The target here is a RelE/ParE family toxin from an unclassified Methanothrix, one half of a toxin-antitoxin pair, in which the antitoxin normally keeps the toxin in check. The binder is a nanobody, a single antibody domain that makes most of its contacts through three loops, CDR1 to CDR3. Every structure and every outcome described here was computed by a model, and nothing was measured in a laboratory.

Target sequence: MVLSRGASKALDKLETRTAKKTMGAMQEIQRDLLRQRPVVDILKIRGREEPPAYRLKLGGVRIEYLIFEDENTIYVERIFKRKGDSDYR

Starting nanobody: QVQLQESGGGLVQAGGSLRLSCAASGNIFNIIAMGWYRQAPGKEREFVAGIFDEVAKYADSVKGRFTISRDNAKNTVYLQMNSLKPEDTAVYYCAAFDLSGAKKYWGQGTQVTVSS

The predicted pose of the binder on its target:
Amino acid sequence: MVLSRGASKALDKLETRTAKKTMGAMQEIQRDLLRQRPVVDILKIRGREEPPAYRLKLGGVRIEYLIFEDENTIYVERIFKRKGDSDYR
Amino acid sequence: QVQLQESGGGLVQAGGSLRLSCAASGNIFNIIAMGWYRQAPGKEREFVAGIFDEVAKYADSVKGRFTISRDNAKNTVYLQMNSLKPEDTAVYYCAAFDLSGAKKYWGQGTQVTVSS
Repeated sequence: MVLSRGASKALDKLETRTAKKTMGAMQEIQRDLLRQRPVVDILKIRGREEPPAYRLKLGGVRIEYLIFEDENTIYVERIFKRKGDSDYR
Repeated sequence: QVQLQESGGGLVQAGGSLRLSCAASGNIFNIIAMGWYRQAPGKEREFVAGIFDEVAKYADSVKGRFTISRDNAKNTVYLQMNSLKPEDTAVYYCAAFDLSGAKKYWGQGTQVTVSS
């Protein structure tokens, strides 16, 4: 797994517990390569096919990543918080 | 558009070394990965080595013998190939991935032949 510089800096700014959950989720995705994951938390980004790109929602955090399958590499492009995140949903 | 120019291939004896170069030109500002692939006659193209931003990745068959590096000022990636074996004989292709277009670009290939 490789993080872009922007993603690495964003991860460093997250609260420690949230950063650990984020990294744990990405490591799990790398092991499964998207196998058998619930669809509700992961969206494939349309028009991004070679390599495929995805967005993971993890609480208020969004992770956009690319899967380089032949290179056995996940590239984390962006990590960011959604504005207006709320528990009232 | 991105153009890739490969050089450095040739004939070398087993145990020898070669250094491949791949220079990228054109609209290169969103290239996030560059790497080397190879295809031997009758085989599928396989990954050899790549550099994702500044992180190098290697196929198991070349770890410890090959080193990928990047010169950002020249937009060039290098593959230093040491301890070459006849099984390394292949056409070596440079590839680059452009994030903005979600598109992979390929070089023309350079022949590497390792004799016994």

Residues are counted straight along each chain, not by an antibody numbering scheme. Each mutation in the binder is written as "p." followed by the old residue, its position and the new residue. In the starting design, CDR2 lay across a strand region of the target. Its Phe52 touched the target's Val2, Phe68, Glu71 and Thr73, while Asp53 hydrogen-bonded to the target's Tyr75. CDR1 added Ile32, against the target's Phe68 and Tyr75. From CDR3, Phe97 sat on the target's Pro51, Leu66 and Phe68, Leu99 lay by Glu77, and Ala102 lay by Arg48. The framework residues Tyr37 and Phe47 both met the target's Glu71. This was the first working design, the reference for each comparison, and a mutation was carried forward only if the calculation favored the variant that held it.

The first variant carried two mutations, p.Phe52Met in CDR2 and p.Leu99Thr in CDR3. Phe52 covered the target's Val2, Phe68, Glu71 and Thr73; Leu99 touched Glu77 and hydrogen-bonded through its own backbone to the target's Arg48. The pair was disfavored by the calculation, and the working design stayed as it was. The model settled on no reliable placement for either new side chain. Threonine is smaller and more polar than leucine, which may have weakened that contact, but the two effects cannot be separated.

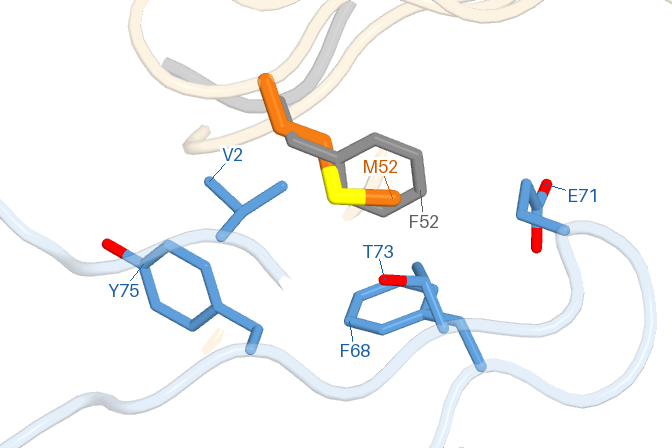
p.Phe52Met in orange over the old phenylalanine in gray, with the target's Val2, Phe68, Glu71, Thr73 and Tyr75 in blue. Each close-up shows one of several predicted models, with close polar atoms joined by dashes; the discussion ignores those that don't recur across predictions.

Next came p.Leu99Glu alone, at the same CDR3 leucine beside the target's Glu77 and Arg48. Predicted affinity fell sharply, and the mutation was dropped. Its pose was too uncertain to read contacts from, but a negative charge placed near the target's Glu77 would probably be repelled.

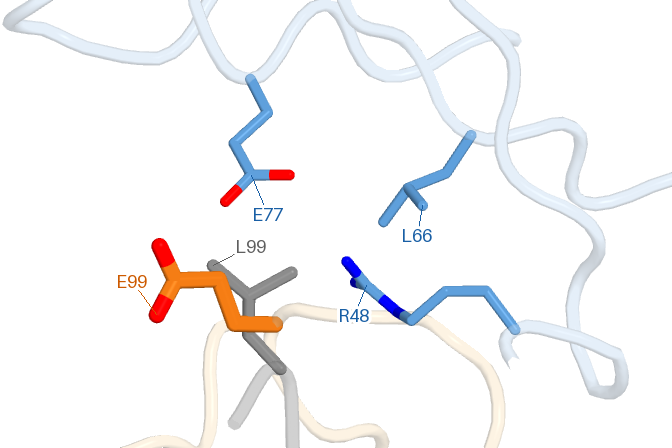
p.Leu99Glu laid onto the earlier design's pose, near the target's Arg48, Leu66 and Glu77.

The third variant, p.Phe52Tyr, kept an aromatic ring at position 52 and added a hydroxyl group, where phenylalanine had met the target's Val2, Phe68, Glu71 and Thr73. The calculation disfavored it, so Phe52 remained. No dependable pose emerged. The likeliest cost is the added polar group in a largely hydrophobic contact.

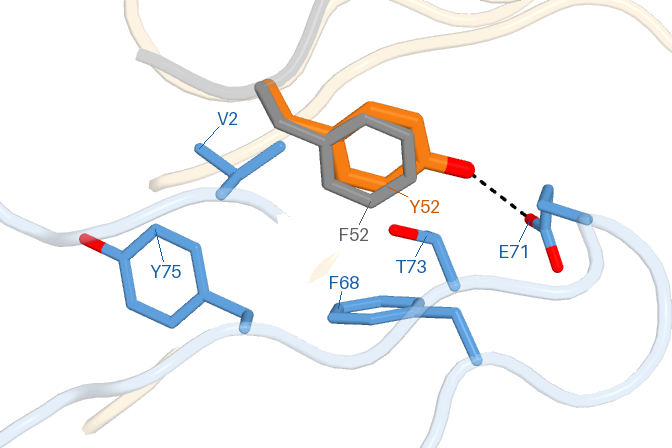
p.Phe52Tyr beside the target's Val2, Phe68, Glu71, Thr73 and Tyr75.

The fourth variant changed the far end of CDR2 with p.Lys57Tyr. Lys57 rested against the target's Thr73. This mutation was strongly disfavored, and the lysine stayed. The new contacts could not be resolved; tyrosine removes a positive charge and brings a bulky ring, and either change might have hurt.

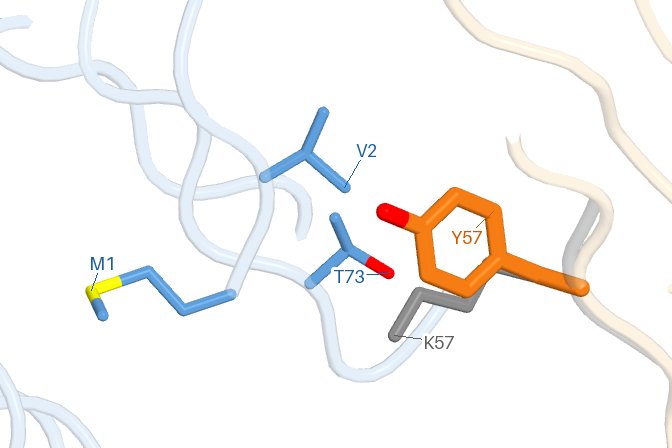
p.Lys57Tyr laid onto the earlier design's pose, near the target's Met1, Val2 and Thr73.

With p.Phe52Asp, a short, charged side chain took the place of the ring that touched the target's Val2, Phe68, Glu71 and Thr73. Predicted affinity dropped by a large margin, and the working design was kept. Although the pose was unclear, aspartate offers little hydrophobic surface and would bring a negative charge toward the target's Glu71.

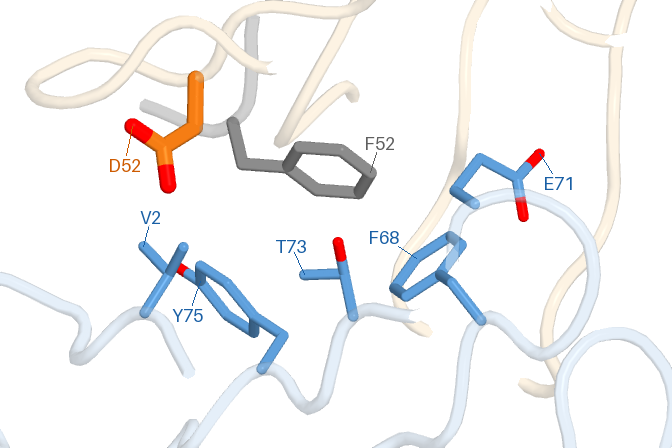
p.Phe52Asp laid onto the earlier design's pose, with the target's Val2, Phe68, Glu71, Thr73 and Tyr75.

The next variant joined p.Phe52Arg to p.Phe97Leu. Besides Phe52 and its four neighbors, this altered Phe97, which touched the target's Pro51, Leu66 and Phe68. The calculation strongly disfavored the pair, and neither mutation was carried forward. With no trustworthy pose, the blame cannot be divided, though two aromatic side chains were given up at once and a charge was set near hydrophobic residues.

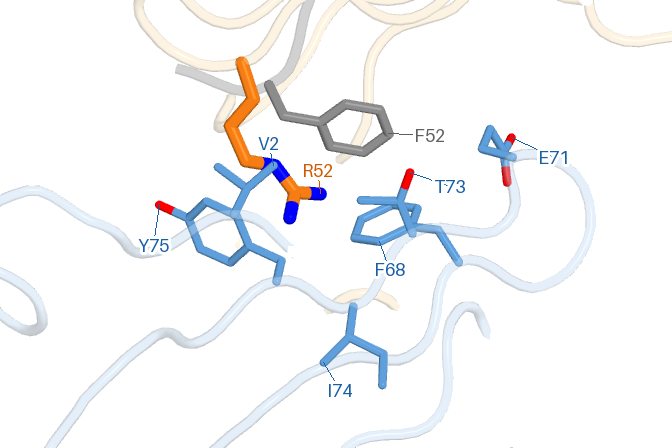
p.Phe52Arg laid onto the earlier design's pose, near the target's Val2, Phe68, Glu71, Thr73, Ile74 and Tyr75.

Then p.Phe52Ile was paired with p.Ala102Arg. Phe52 had its usual four contacts, and Ala102, in CDR3, touched only the target's Arg48. Here predicted affinity rose, and both mutations entered the working design. Ile52 kept all four of the phenylalanine's contacts. Arg102 formed a salt bridge with the target's Glu77, despite lying near the like-charged Arg48, and that new bridge may have helped. Elsewhere, Ala33 came to touch the target's Phe68, and Tyr37 moved its hydrogen bond from Glu71 to Asp70. Which mutation mattered more is unknown.

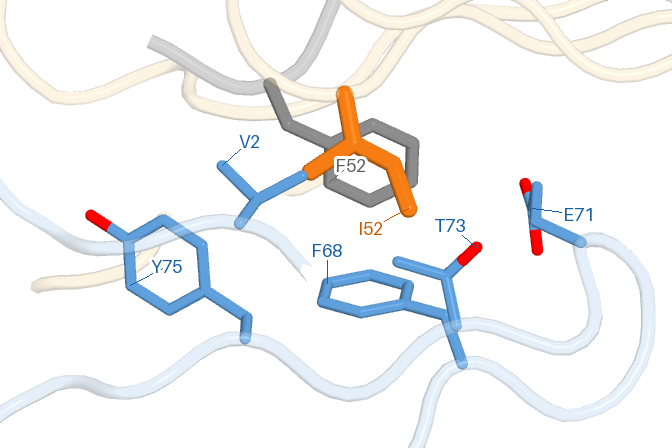
p.Phe52Ile among the target's Val2, Phe68, Glu71, Thr73 and Tyr75.

On this new background, p.Lys57Arg was combined with p.Phe97Leu. Lys57 now lay against the target's Glu71, and Phe97 still touched Pro51, Leu66 and Phe68. The result was a large fall in predicted affinity, and both were discarded. Arg57 kept the Glu71 contact, whereas Leu97 lost Leu66 and Arg102 lost its salt bridge with Glu77. The smaller, non-aromatic leucine probably covered less of the target, but this pair alone cannot show that.

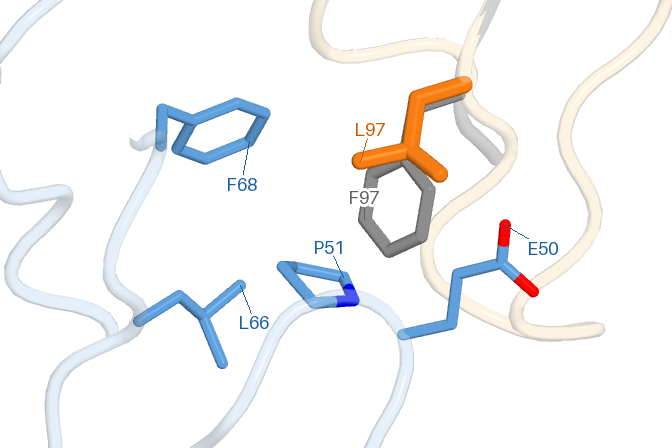
p.Phe97Leu near the target's Glu50, Pro51, Leu66 and Phe68.

A different pair followed, p.Phe97Tyr with p.Arg102Ala. The phenylalanine had the same three contacts, and Arg102 held its salt bridge with the target's Glu77. The calculation saw practically no difference, so the working design did not change. Tyr97 kept Pro51 and Phe68 but not Leu66, and Ala102 returned to touching Arg48. Tyrosine's retained ring may explain why position 97 tolerated it, although one mutation could have masked the other.

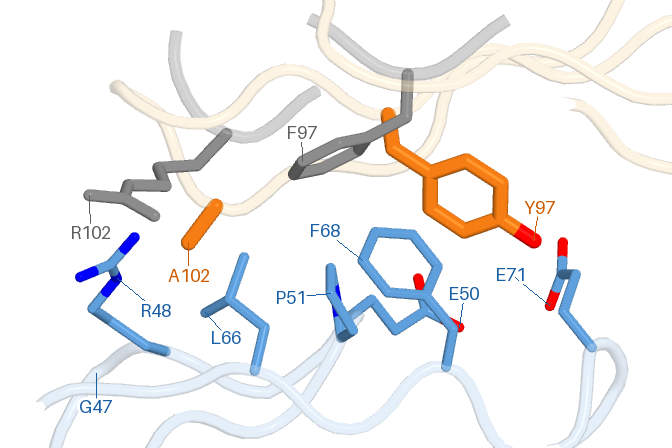
p.Phe97Tyr and p.Arg102Ala with the target's Gly47, Arg48, Glu50, Pro51, Leu66, Phe68 and Glu71.

In p.Asp53Glu with p.Leu99Phe, an acid was lengthened and a leucine became aromatic. Asp53 touched the target's Val2, and Leu99 touched Tyr75 and Glu77. The variant was disfavored, and the working design stood. Glu53 kept Val2 and gained a hydrogen bond to Tyr75, while Phe99 kept only Glu77. The gained bond evidently did not make up the difference; the larger ring may have fitted poorly at position 99, but the contacts do not settle it.

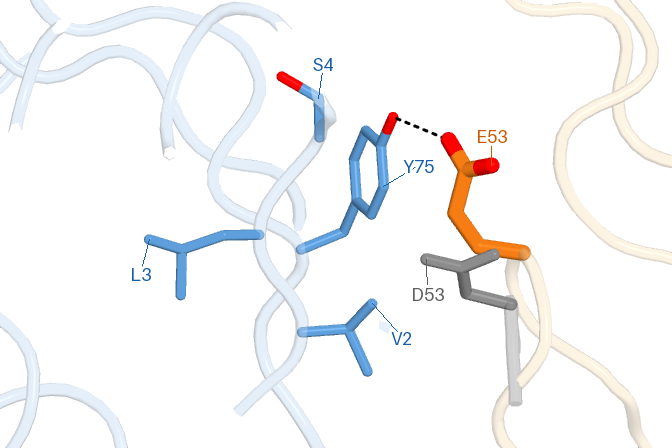
p.Asp53Glu near the target's Val2, Leu3, Ser4 and Tyr75.

CDR1 was altered next, by p.Ile32Val and p.Ala33Phe. Ile32 lay on the target's Phe68 and Tyr75, and Ala33 on Phe68. Predicted affinity fell, and CDR1 kept its original residues. Val32 lost its contact with Phe68, while Phe33 kept Phe68 and added Glu71. Valine's smaller surface is one possible cause, but the pair hides which change did the harm.

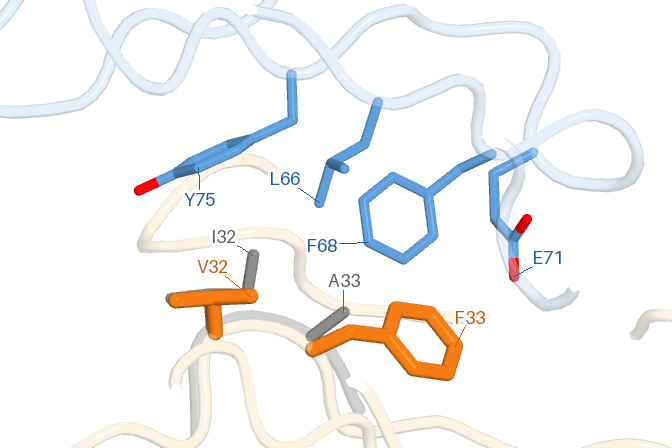
p.Ile32Val and p.Ala33Phe near the target's Leu66, Phe68, Glu71 and Tyr75.

Another double variant joined p.Lys57Arg and p.Leu99Phe, changing the lysine against the target's Glu71 and the leucine against Tyr75 and Glu77. It was strongly disfavored, and neither mutation was kept. Neither side chain had a dependable pose. Arginine keeps lysine's charge, so charge alone is unlikely to explain the fall; added size at one or both positions is a possibility.

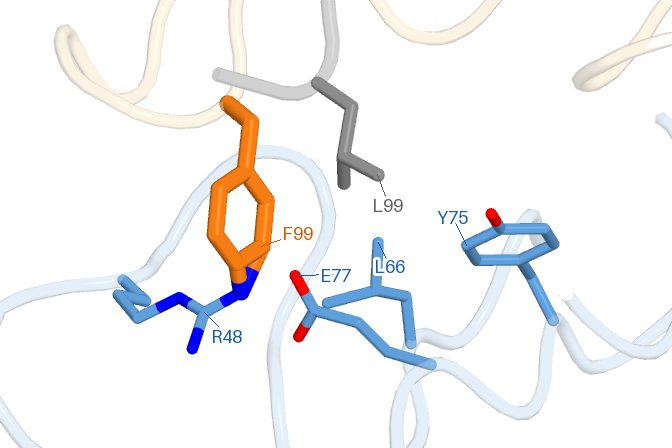
p.Leu99Phe near the target's Arg48, Leu66, Tyr75 and Glu77.

Arginine at position 57 appeared again, this time as p.Lys57Arg with p.Gly50His. Gly50, at the start of CDR2, only grazed the target's Glu71, which Lys57 also touched. Predicted affinity fell steeply, and the working design was retained. The placements were again unreliable, but histidine is far larger than glycine and may have crowded the interface.

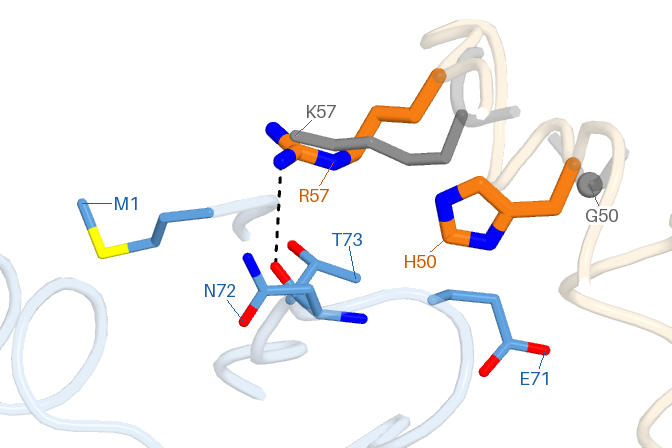
p.Lys57Arg and p.Gly50His near the target's Met1, Glu71, Asn72 and Thr73.

Then p.Phe97Leu was tried by itself, on the phenylalanine touching the target's Pro51, Leu66 and Phe68. It was disfavored, and Phe97 stayed. Leu97 kept Pro51 and Phe68 but lost Leu66, consistent with a need for the larger aromatic side chain. The fall was smaller than when p.Lys57Arg came along on this same background, a hint that Arg57 had added harm of its own.

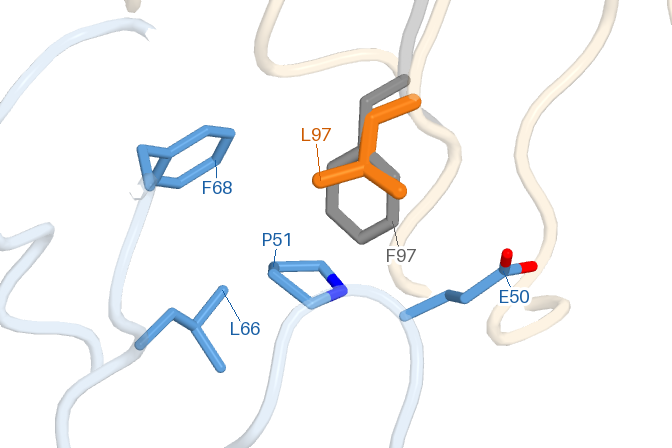
p.Phe97Leu alone, with the target's Glu50, Pro51, Leu66 and Phe68.

At position 102, p.Arg102Trp replaced the arginine that bridged to the target's Glu77 and sat near Arg48. The calculation favored this single mutation, and Trp102 joined the working design. It touched the target's Arg48, Ala53 and Leu66, and its side chain hydrogen-bonded to the backbone of Glu49 and Pro51. The broad aromatic surface probably more than repaid the lost salt bridge, even though Phe97 lost Leu66 and Leu99 lost Tyr75.

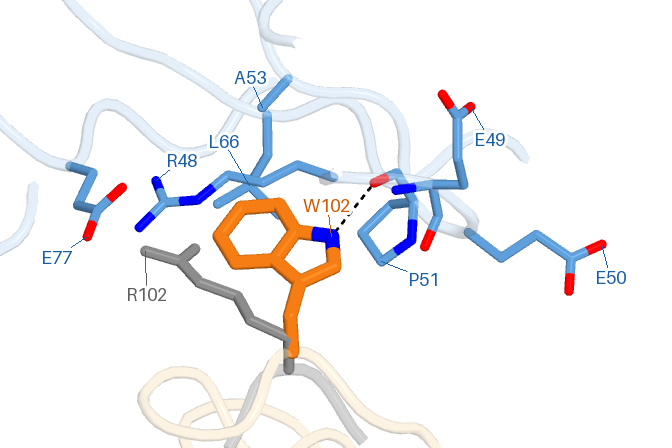
p.Arg102Trp among the target's Arg48, Glu49, Glu50, Pro51, Ala53, Leu66 and Glu77.

The following variant combined p.Phe29Ser, in CDR1, with p.Asp53Leu, in CDR2. Phe29 had no steady contact with the target, and Asp53 touched Val2. Predicted affinity rose, and both mutations were adopted. Ser29 still made no steady contact, while Leu53 touched Val2 and Tyr75; Trp102 lost its hydrogen bond to Glu49. Leucine's hydrophobic side chain plausibly suits these neighbors better than a charge, though a contribution from Ser29 cannot be excluded.

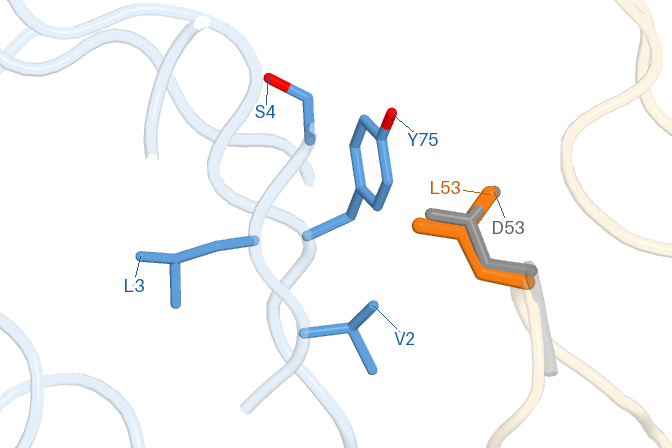
p.Asp53Leu near the target's Val2, Leu3, Ser4 and Tyr75.

With p.Ala33Tyr and p.Leu99Val, the alanine on the target's Phe68 grew while the leucine on Glu77 shrank. The prediction hardly moved, and the working design was left alone. Tyr33 kept Phe68 and added contact and a hydrogen bond with Glu71; Val99 still touched Glu77. A gain and a loss may have cancelled, or neither may have mattered.

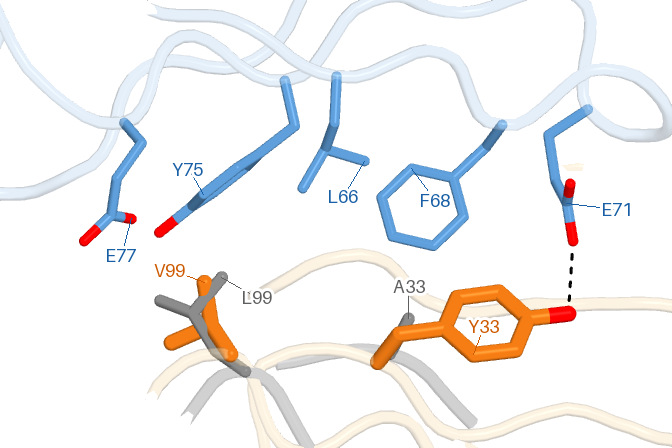
p.Ala33Tyr and p.Leu99Val near the target's Leu66, Phe68, Glu71, Tyr75 and Glu77.

Separating that pair, p.Leu99Val was then made alone, at the leucine touching the target's Glu77. It too came out level with the working design, and Leu99 was kept. Val99 had only marginal contact with Leu66 and Glu77. Valine is smaller but still hydrophobic, which may be enough here, and the matching results suggest that Tyr33 had added little.

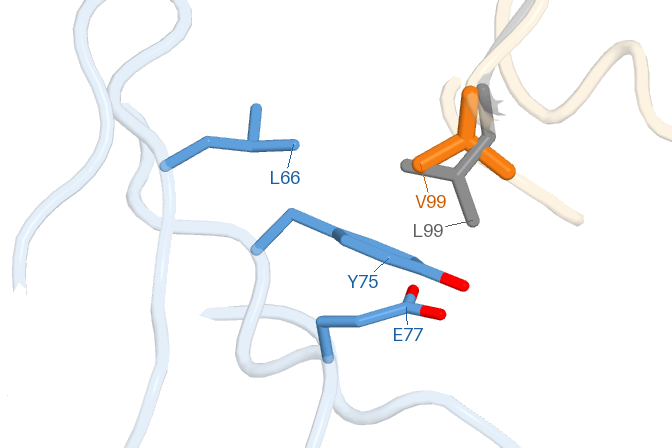
p.Leu99Val alone, near the target's Leu66, Tyr75 and Glu77.

The pair p.Ile52Leu and p.Phe97Ile altered two central positions. Ile52 touched the target's Val2, Phe68, Glu71, Thr73 and Tyr75, and Phe97 touched Pro51 and Phe68. The calculation disfavored the pair strongly, and both were rejected. Leu52 lost Glu71 and Thr73, while Ile97 kept both of its neighbors. Lys104 gained a salt bridge with Asp70, but this did not compensate. Losing the aromatic ring at position 97 probably contributed, with the share due to Leu52 unknown.

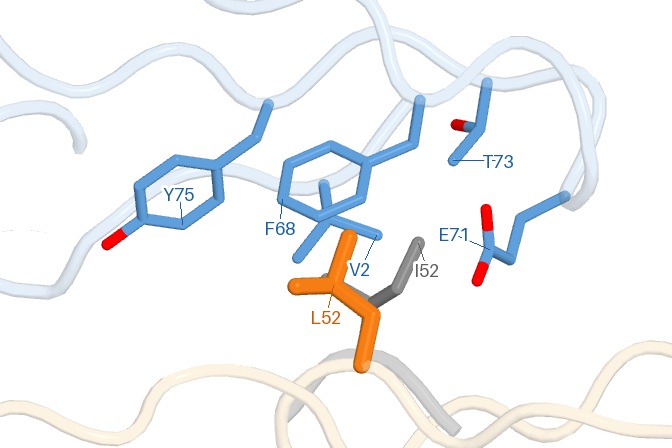
p.Ile52Leu among the target's Val2, Phe68, Glu71, Thr73 and Tyr75.

The best design was therefore the one carrying p.Phe29Ser, p.Phe52Ile, p.Asp53Leu and p.Ala102Trp relative to the start. The calculation favored it over the starting nanobody by a large margin, with moderate confidence in its modelled interface.

Final nanobody: QVQLQESGGGLVQAGGSLRLSCAASGNISNIIAMGWYRQAPGKEREFVAGIILEVAKYADSVKGRFTISRDNAKNTVYLQMNSLKPEDTAVYYCAAFDLSGWKKYWGQGTQVTVSS

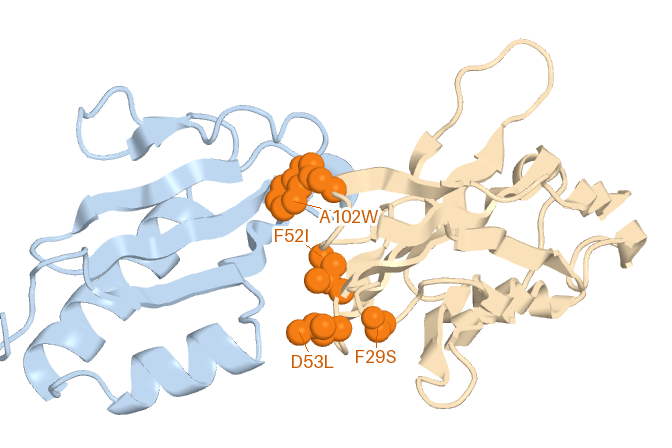
The final complex, with the target in pale blue, the binder in pale orange and the side chains at positions 29, 52, 53 and 102 as orange spheres.

For this target, the predictions favor a mostly hydrophobic contact surface built from CDR2 and CDR3. Position 52 is central: isoleucine was in the best design, tyrosine and aspartate were disfavored alone, and arginine, methionine and leucine were tried only in company, so their own effects are less certain. Beside it, leucine at 53 seems to suit the target's Val2 and Tyr75, with the caveat that it arrived together with Ser29.

In CDR3, position 97 wants an aromatic side chain. Leucine alone was disfavored, and tyrosine passed without loss, though only in a pair. Position 102 has the clearest positive result, since tryptophan was favored by itself. Position 99 accepts leucine or valine, but a negative charge near the target's Glu77 should be avoided, and phenylalanine did poorly in both its pairings.

Lysine is the safest choice at 57: tyrosine was strongly disfavored alone, and arginine was present in three strongly disfavored pairs. The predictions also give reason for caution about a bulky residue at 50 and about trimming Ile32, although neither was tested alone. At 33, alanine suffices, and tyrosine brought no clear gain despite its extra hydrogen bond. That is a useful general warning: an added contact in a model does not guarantee a better predicted binder.